Fitting a minibinder to an anti-sigma factor antagonist

A protein surface that mixes greasy side chains with charged ones poses a double problem: a binder must cover the hydrophobic parts while leaving each polar group either a partner or access to water. This site, on an anti-sigma factor antagonist from an Oscillospiraceae bacterium, is such a surface. Target and binder are modelled together, so every structure and binding outcome here is a prediction rather than a measurement.

The target, possibly one domain of the full protein: MKMQKDVTFSENEKTLIAYIKCDIDHHTARRMREKIDSELFLKKPQLLIIDFSDVGFMDSSGLGLILGRVERATALRASVRVVGLSPTLMKLVRLAGIERVPNLSVSK

The starting minibinder, 86 residues long: SPIEKLPPKLQPLALMIGSIGENFDGIEEIAKIFDESKSLKEFFEELKKKAKSPIVKFMIGLQKDLVKKENITKEEVKEVLEVLLQ

A model of the two together, with the target as the first chain:
């Protein structure tokens, strides 16, 4: 549905889960960033999980989305976990060195 | 993706530079800093100076390390930036 949100959320105790619902480019990444940051500020979780299970494609803006969330979550004393990356997207994340960033874990 | 058309040794650099574009005034600002720099050493120094976040400074460090490791030339960095500006 064209009105489907680009990111949706659930909360589980001290965990906030952001489900990415569309492919990521510089337009969608900007909107996702704003929505995730608002939820981080409001909910103040200990852990942010960004779930990429529904993401078929992302450009470098998707990598920037991850980096920016680590920065914001760190300032709020939360950690970040990225899950659900396809094998292709996992390769992009590893090539860009993203998993070497402190306070970030990348898993299935 | 236009990054896939780059030589394999340049593709990680393109991803790394692209990932920090939003912390600058787009790739256009990074390209301007590149054009105004006389060397890759000066380029990375100016990028770090203008970066406002420790995460972005960390990523710039990774870019510099990759350039050294792979013996990437200033002309090859230019090629990366041209692809990213498409």
């Amino acid at each position: 549905m064209k009105m489907q949100k680009d990111v949706t959320f659930s909360e589980n105790e001290k965990t906030l889960i952001a489900y990415i619902k569309c492919d990521i480019d510089h337009h969608t990444a900007r909107r996702m960033r704003e929505k995730i940051d608002s939820e981080l500020f409001l909910k103040k979780p200990q852990l942010l999980i960004i779930d990429f299970s529904d993401v078929g494609f992302m450009d470098s803006s998707g990598l920037g989305l991850i980096l920016g969330r680590v920065e914001r979550a760190t300032a709020l004393r939360a950690s970040v976990r990225v899950v659900g990356l396809s094998p292709t997207l996992m390769k992009l994340v590893r090539l860009a060195g993203i998993e070497r960033v402190p306070n970030l874990s990348v898993s299935k | 993706s236009p990054i896939e058309k780059l030589p394999p040794k340049l593709q990680p650099l393109a991803l790394m530079i692209g990932s920090i574009g939003e912390n600058f005034d787009g790739i256009e600002e990074i390209a301007k800093i590149f054009d105004e720099s006389k060397s890759l050493k000066e380029f990375f120094e100016e990028l770090k100076k203008k970066a406002k976040s420790p995460i972005v400074k960390f990523m710039i460090g990774l870019q510099k390390d990759l350039v050294k490791k792979e013996n990437i030339t200033k002309e090859e960095v230019k090629e990366v930036l041209e692809v990213l500006l498409q």

On the binder's first helix, P12, L15, M16 and S19 cover a patch formed by target L63, L92, L95 and A96, and E22 makes a salt bridge with target R33. On its fourth helix, I55, F58, M59 and L62 lie across target L67, E71, G97, I98, R100 and V101. Binder S53, in a loop, hydrogen-bonds to target E71.

Each mutant is made from the best design so far, called the template, and compared with it. All changes are in the binder.

Where does M16→K/N23→L/I60→V/L62→K stand relative to the starting design? Far behind in predicted binding. In the template, M16 rests on target A96 and L62 on target G97 and R100, while N23 and I60 make no lasting contact. The mutant cannot be placed reliably, so its contacts are unknown. Putting charged lysines where hydrophobic side chains meet the target is a plausible cost, but no change is isolated.

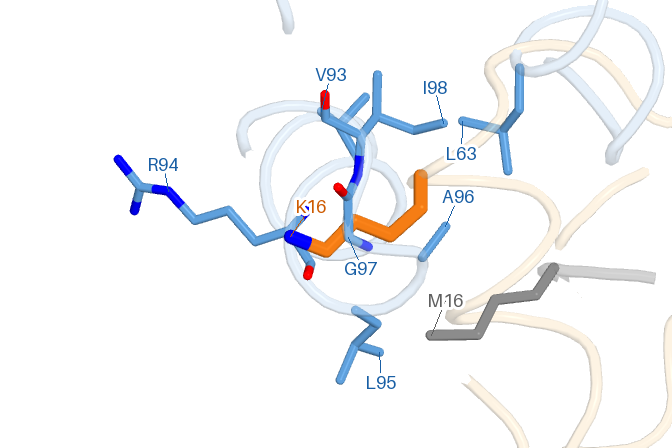
M16→K laid onto the template's pose near target L63 and V93 through I98, with the old side chain gray, the new one orange and target residues blue. The close-ups each come from a single predicted structure, whose polar contacts are dashed; only those that persist from model to model count as bonds in the text.

Would K41→E/F44→A/Q63→A/N71→G be a step backward? Yes, predicted binding worsens. None of these positions touches the target steadily before or after, so the contacts do not explain it. Removing the large ring of F44 from the third helix might loosen the binder's own fold.

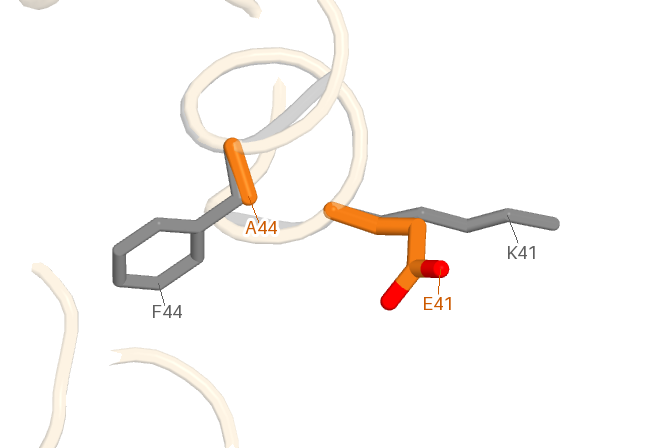
K41→E/F44→A, with the old binder laid onto the new pose and no target residue close enough to draw.

Would S19→A help or hurt the interaction? It is predicted to help, and this mutant becomes the template. Serine and alanine both sit against target L63. Alanine presumably suits that leucine because it has no hydroxyl to strip of water, and it also favors the helical shape of this part of the binder.

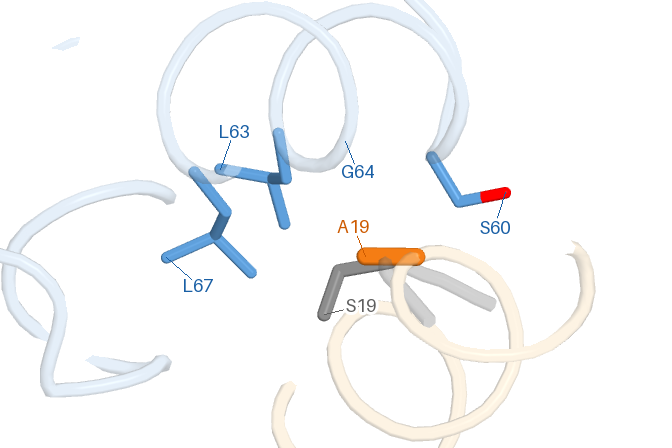
S19→A beside target S60, L63, G64 and L67.

If E22→D/F58→K were made, would binding suffer? Yes, in the model it would. The shorter D22 keeps the salt bridge with target R33, and binder L15 gains contact with target L95. But where F58 lies against target R100, V101 and P102, K58 only grazes R100. Lost packing and a positive charge near an arginine are likely costs, though the aspartate may contribute.

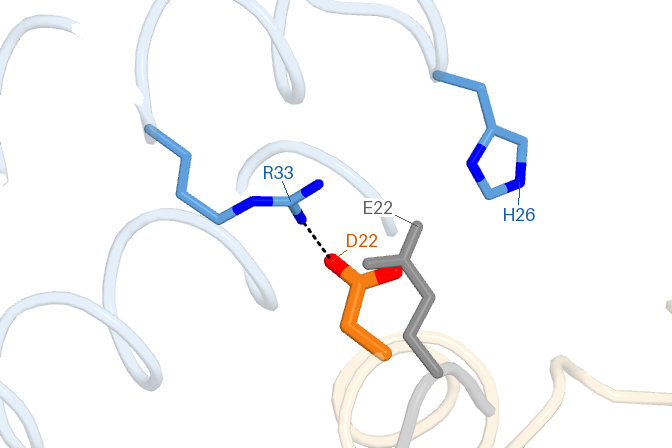
E22→D beside target H26 and R33.

Where does M16→W/F58→M/M59→I/L62→F stand against the template? Behind it, by prediction. W16 reaches beyond target A96 to L67, G97 and I98, and hydrogen-bonds to the A96 backbone. M58 keeps only target P102, I59 stays on target L67, and position 62 trades target G97 for R100. Binder L15 also loses target L63, suggesting that extra contact in one place can come at the expense of fit in another.

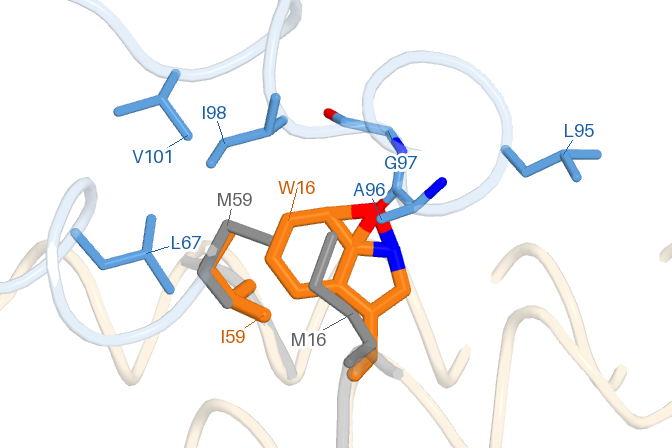
M16→W/M59→I among target L67, L95, A96, G97, I98 and V101.

Would M16→L set the binder back? Yes, computed binding worsens. Leucine meets target A96 just as methionine does, and binder L15 even adds target L95, so the contacts offer no clear reason. The unbranched, flexible methionine may simply fit this spot better.

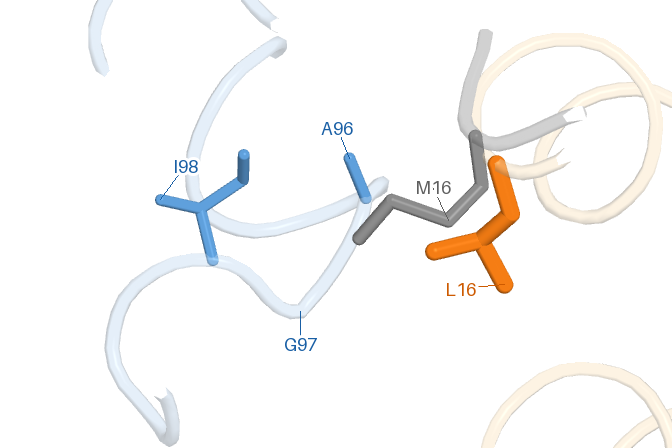
M16→L beside target A96, G97 and I98.

Would F58→N help or hurt? It is predicted to hurt badly. The phenylalanine ring covers target R100, V101 and P102, whereas the small, polar asparagine hardly reaches them. Because this change stands alone, it is good evidence that position 58 needs hydrophobic bulk.

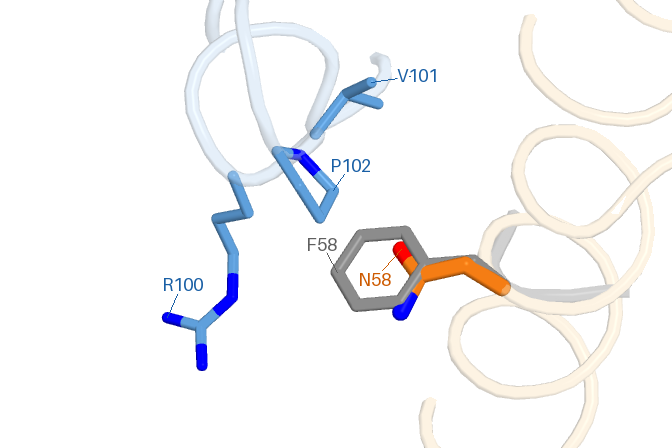
F58→N facing target R100, V101 and P102.

If G18→L/I20→L were made, would binding suffer? Yes, severely, according to the prediction. On the template's first helix, G18 just brushes target S60 and I20 brushes target L67. The mutant has no dependable bound arrangement. Leucine may not fit in the space that glycine occupies, but this pair cannot separate the two changes.

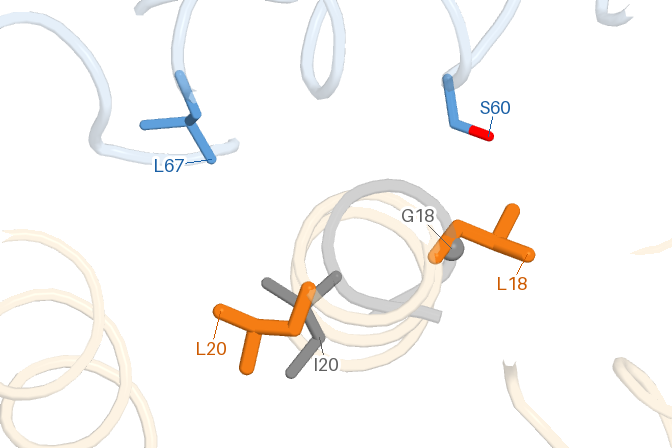
G18→L/I20→L near target S60 and L67.

How does P2→A/L15→I/M16→H/F58→Y compare with the template? It falls far behind in modelled binding. P2 has no steady contact, but L15 normally meets target L63 and L92, M16 meets target A96, and F58 covers target R100 through P102. The mutant's placement is too uncertain to read. Altered branching at 15 and added polarity at 16 and 58 could each disturb hydrophobic packing.

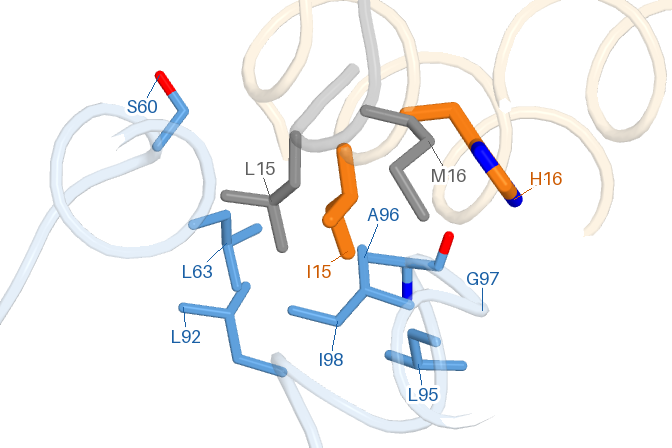
L15→I/M16→H near target L63, L92, L95 and A96.

Would M59→Y/K64→L be a step backward? No, it is a large predicted step forward, and both changes enter the template. M59 touches only target L67, while Y59 also reaches target I98 and V101 and hydrogen-bonds to the backbone of target A96. Binder L15 gains target L95, although F58 gives up target R100 and V101. Tyrosine seems well suited here, offering a ring to the greasy side chains and a hydroxyl to the backbone. Position 64 has no steady contact in either form, but an indirect contribution from leucine cannot be excluded.

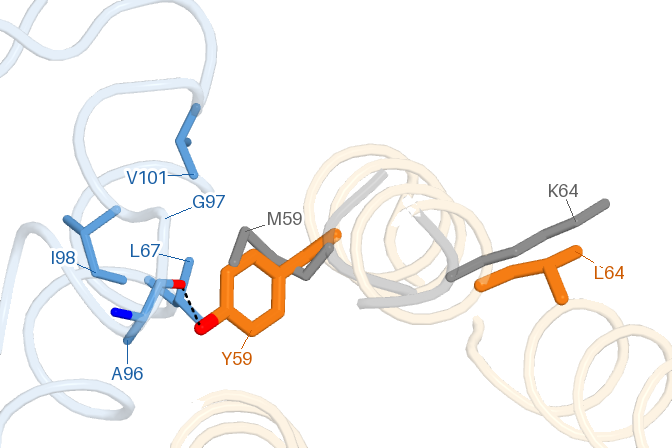
M59→Y/K64→L with target L67, A96, G97, I98 and V101.

Would I20→L/G61→D/Q63→A/V80→I help or hurt? It helps in the model, and all four changes are carried forward. L20 skims target L67 as isoleucine does, and the other three positions remain without steady contact. The new contacts belong to binder E22, which hydrogen-bonds to target H26 and settles against target S61 and G64. The changes may adjust how the binder sits, though none can be credited alone. I20→L and Q63→A both appear in earlier losing mutants, a reminder that a poor combination does not condemn every member.

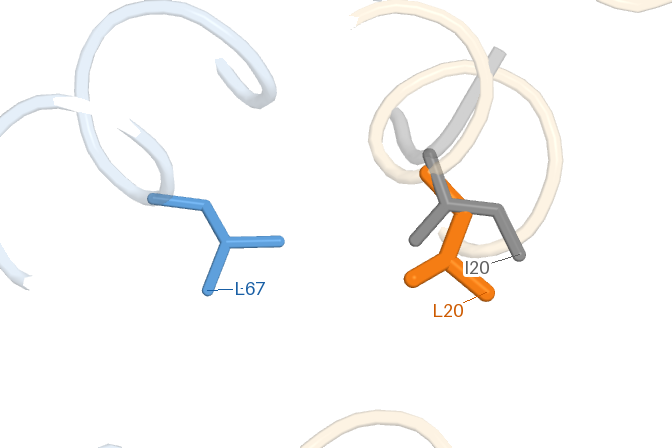
I20→L beside target L67.

If D25→G/L47→M were made, would binding suffer? No, it is expected to hold steady, and the template is kept. Neither loop position 25 nor position 47 on the third helix engages the target before or after, which fits the lack of effect.

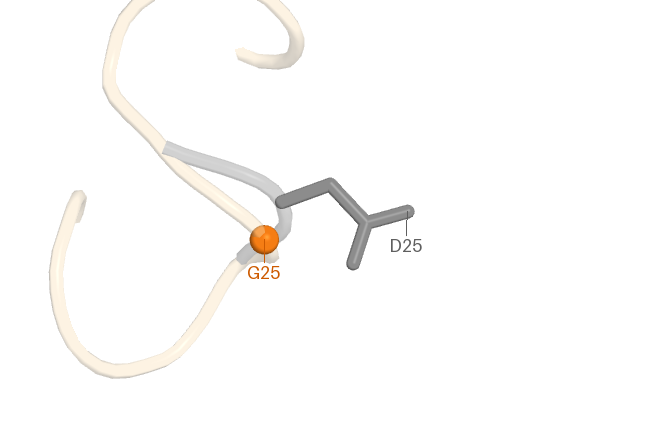
D25→G, with no target residue near enough to be shown.

Where does L47→M/L62→M stand relative to the template? About level in predicted binding, so it is not adopted. Position 47 again makes no lasting contact. M62 keeps leucine's contact with target R100 and adds target G97, but the extra touch brings no evident benefit.

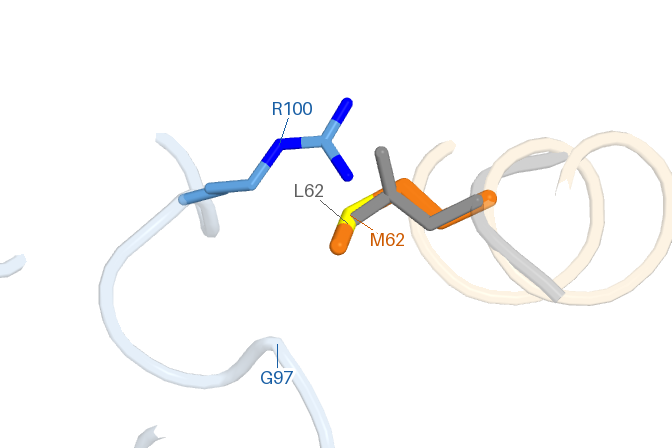
L62→M beside target G97 and R100.

Would L15→M/L20→S/E22→R/N23→H be a step backward? Yes, modelled binding worsens greatly. M15 keeps target L63 and L92 but loses L95, and S20 no longer reaches target L67. R22 forfeits glutamate's hydrogen bond and salt bridge and brings a positive charge close to target R33 and R69. Position 23 exchanges packing on target L67 for a hydrogen bond to target E71. Binder S53 also bonds to that glutamate, while I55 loses target T74. Charge repulsion and thinner packing probably outweigh the new hydrogen bonds.

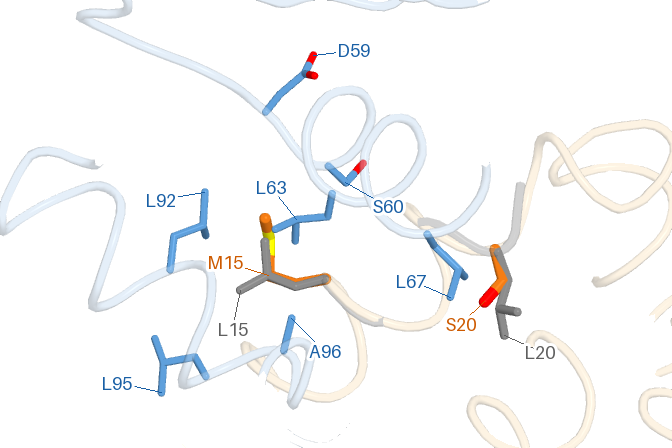
L15→M/L20→S near target L63, L67, L92 and L95.

Would L15→I/A19→V/L20→A/E22→R help or hurt? It hurts a great deal, by prediction. I15 keeps target L92 but trades L63 and L95 for A96. V19 stays against target L63, and A20 loses its light touch on target L67. R22 retains only target G64, while binder S53 gains a hydrogen bond to target E71. Losing glutamate's polar partners and leucine's fit are again likely costs, though their shares are unknown.

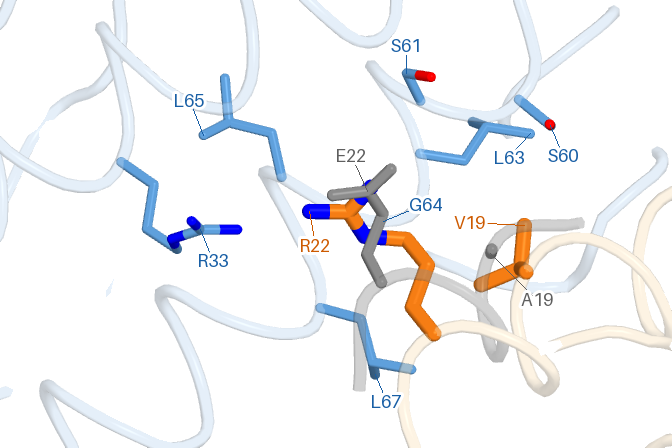
E22→R/A19→V near target R33, S61, L63 and G64.

If L15→A/I55→A were made, would binding suffer? Yes, the computed loss is large. L15 spans target L63, L92 and L95, whereas A15 reaches only target L95 and A96. I55 nestles against target V70, E71, T74 and P102, whereas A55 merely skims target L67, V70 and V101. Methyl groups appear too small to fill these spaces, although either change could account for most of the loss.

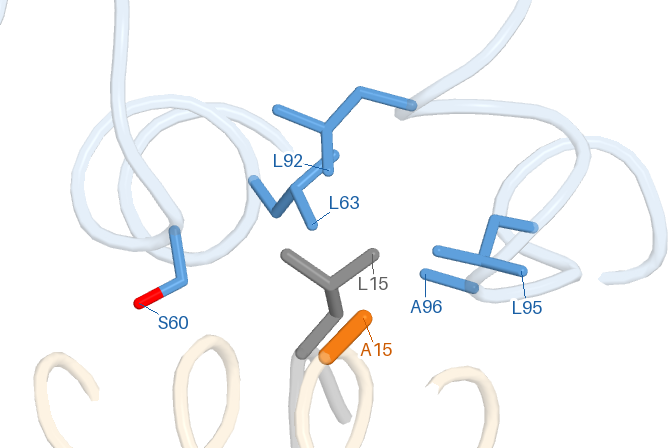
L15→A among target S60, L63, L92, L95 and A96.

Where does L62→M alone stand? Level with the template in the prediction, so leucine stays. Methionine again adds target G97 to the contact with target R100. This time binder E22 loses its salt bridge with target R33, suggesting either that the effects offset each other or that this bridge alone is not decisive.

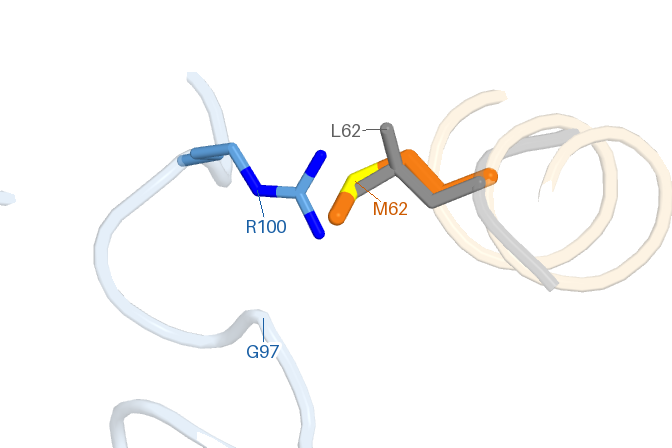
L62→M with target G97 and R100.

Would F58→I be a step backward? No, in predicted binding it is more like standing still, and the template is unchanged. F58 lies on target V101 and P102, while I58 keeps only P102, and binder E22 gains a backbone hydrogen bond with target R33. Set beside the asparagine and lysine mutants of an earlier template, this suggests that hydrophobic character matters more here than an aromatic ring.

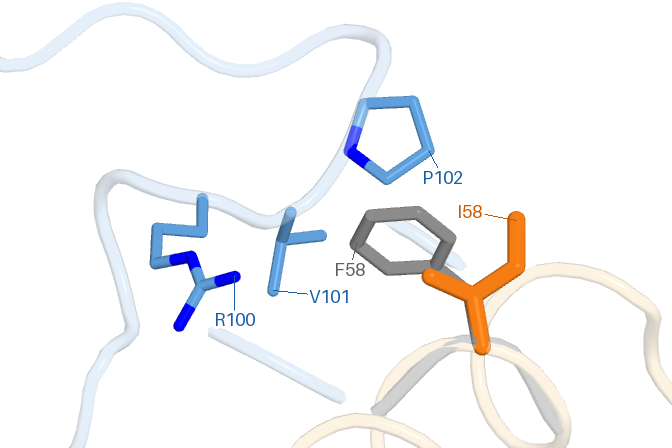
F58→I facing target R100, V101 and P102.

Would P12→M/F58→I help or hurt? It is predicted to hurt severely. M12 touches target L95 as proline does, I58 again keeps only target P102, and binder I55 loses target T74. Since F58→I alone is neutral, the damage points to P12→M, at least in this pairing. Proline's compact, rigid ring may help position the first helix, though the contacts at 12 do not show it.

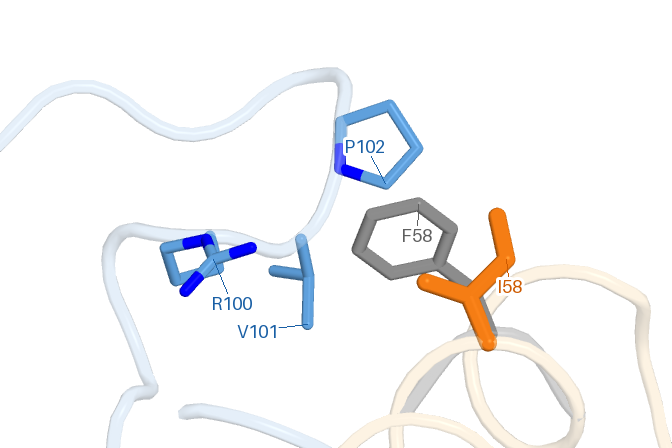
F58→I beside target R100, V101 and P102.

The best design overall carries S19→A/I20→L/M59→Y/G61→D/Q63→A/K64→L/V80→I. Its predicted binding is far better than that of the starting design, and its interface is modelled with confidence.

Its sequence: SPIEKLPPKLQPLALMIGALGENFDGIEEIAKIFDESKSLKEFFEELKKKAKSPIVKFYIDLALDLVKKENITKEEVKEILEVLLQ

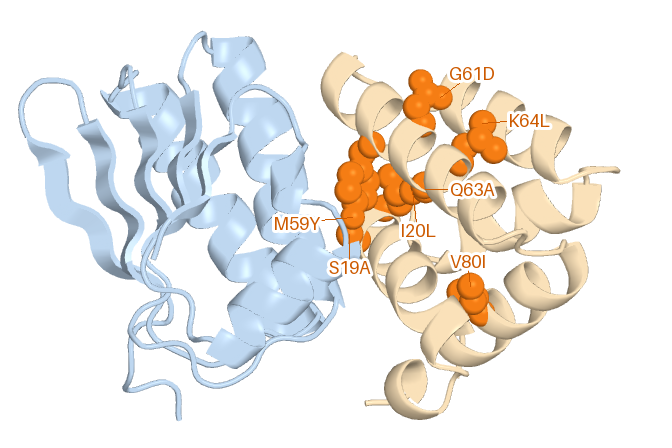
The whole final complex, with the target pale blue, the binder pale orange and side chains that differ from the start as orange spheres.

The predictions favor a binder that lays closely fitted hydrophobic side chains from two helices across this target. On the first helix, that means P12 and L15 against the target's leucine patch, flexible M16 against target A96, and a small, nonpolar A19 against target L63. At the polar edge they favor glutamate at 22, facing target H26 and R33.

On the fourth helix, they favor I55 against target V70, E71, T74 and P102, and a substantial hydrophobic residue at 58, either phenylalanine or isoleucine. Tyrosine at 59, part of the largest predicted gain, combines packing on target L67, I98 and V101 with a hydrogen bond to the target backbone. Position 62 accepts leucine or methionine.

The predictions argue against a small polar residue at 58, leucine at 16 and probably methionine at 12. Less certainly, because these changes come only in combinations, they disfavor positive charge at 16, 22, 58 or 62, bulk at 18, and trimming 15 and 55 to alanine. Throughout, they reward a match of shape and chemistry more reliably than added contact alone.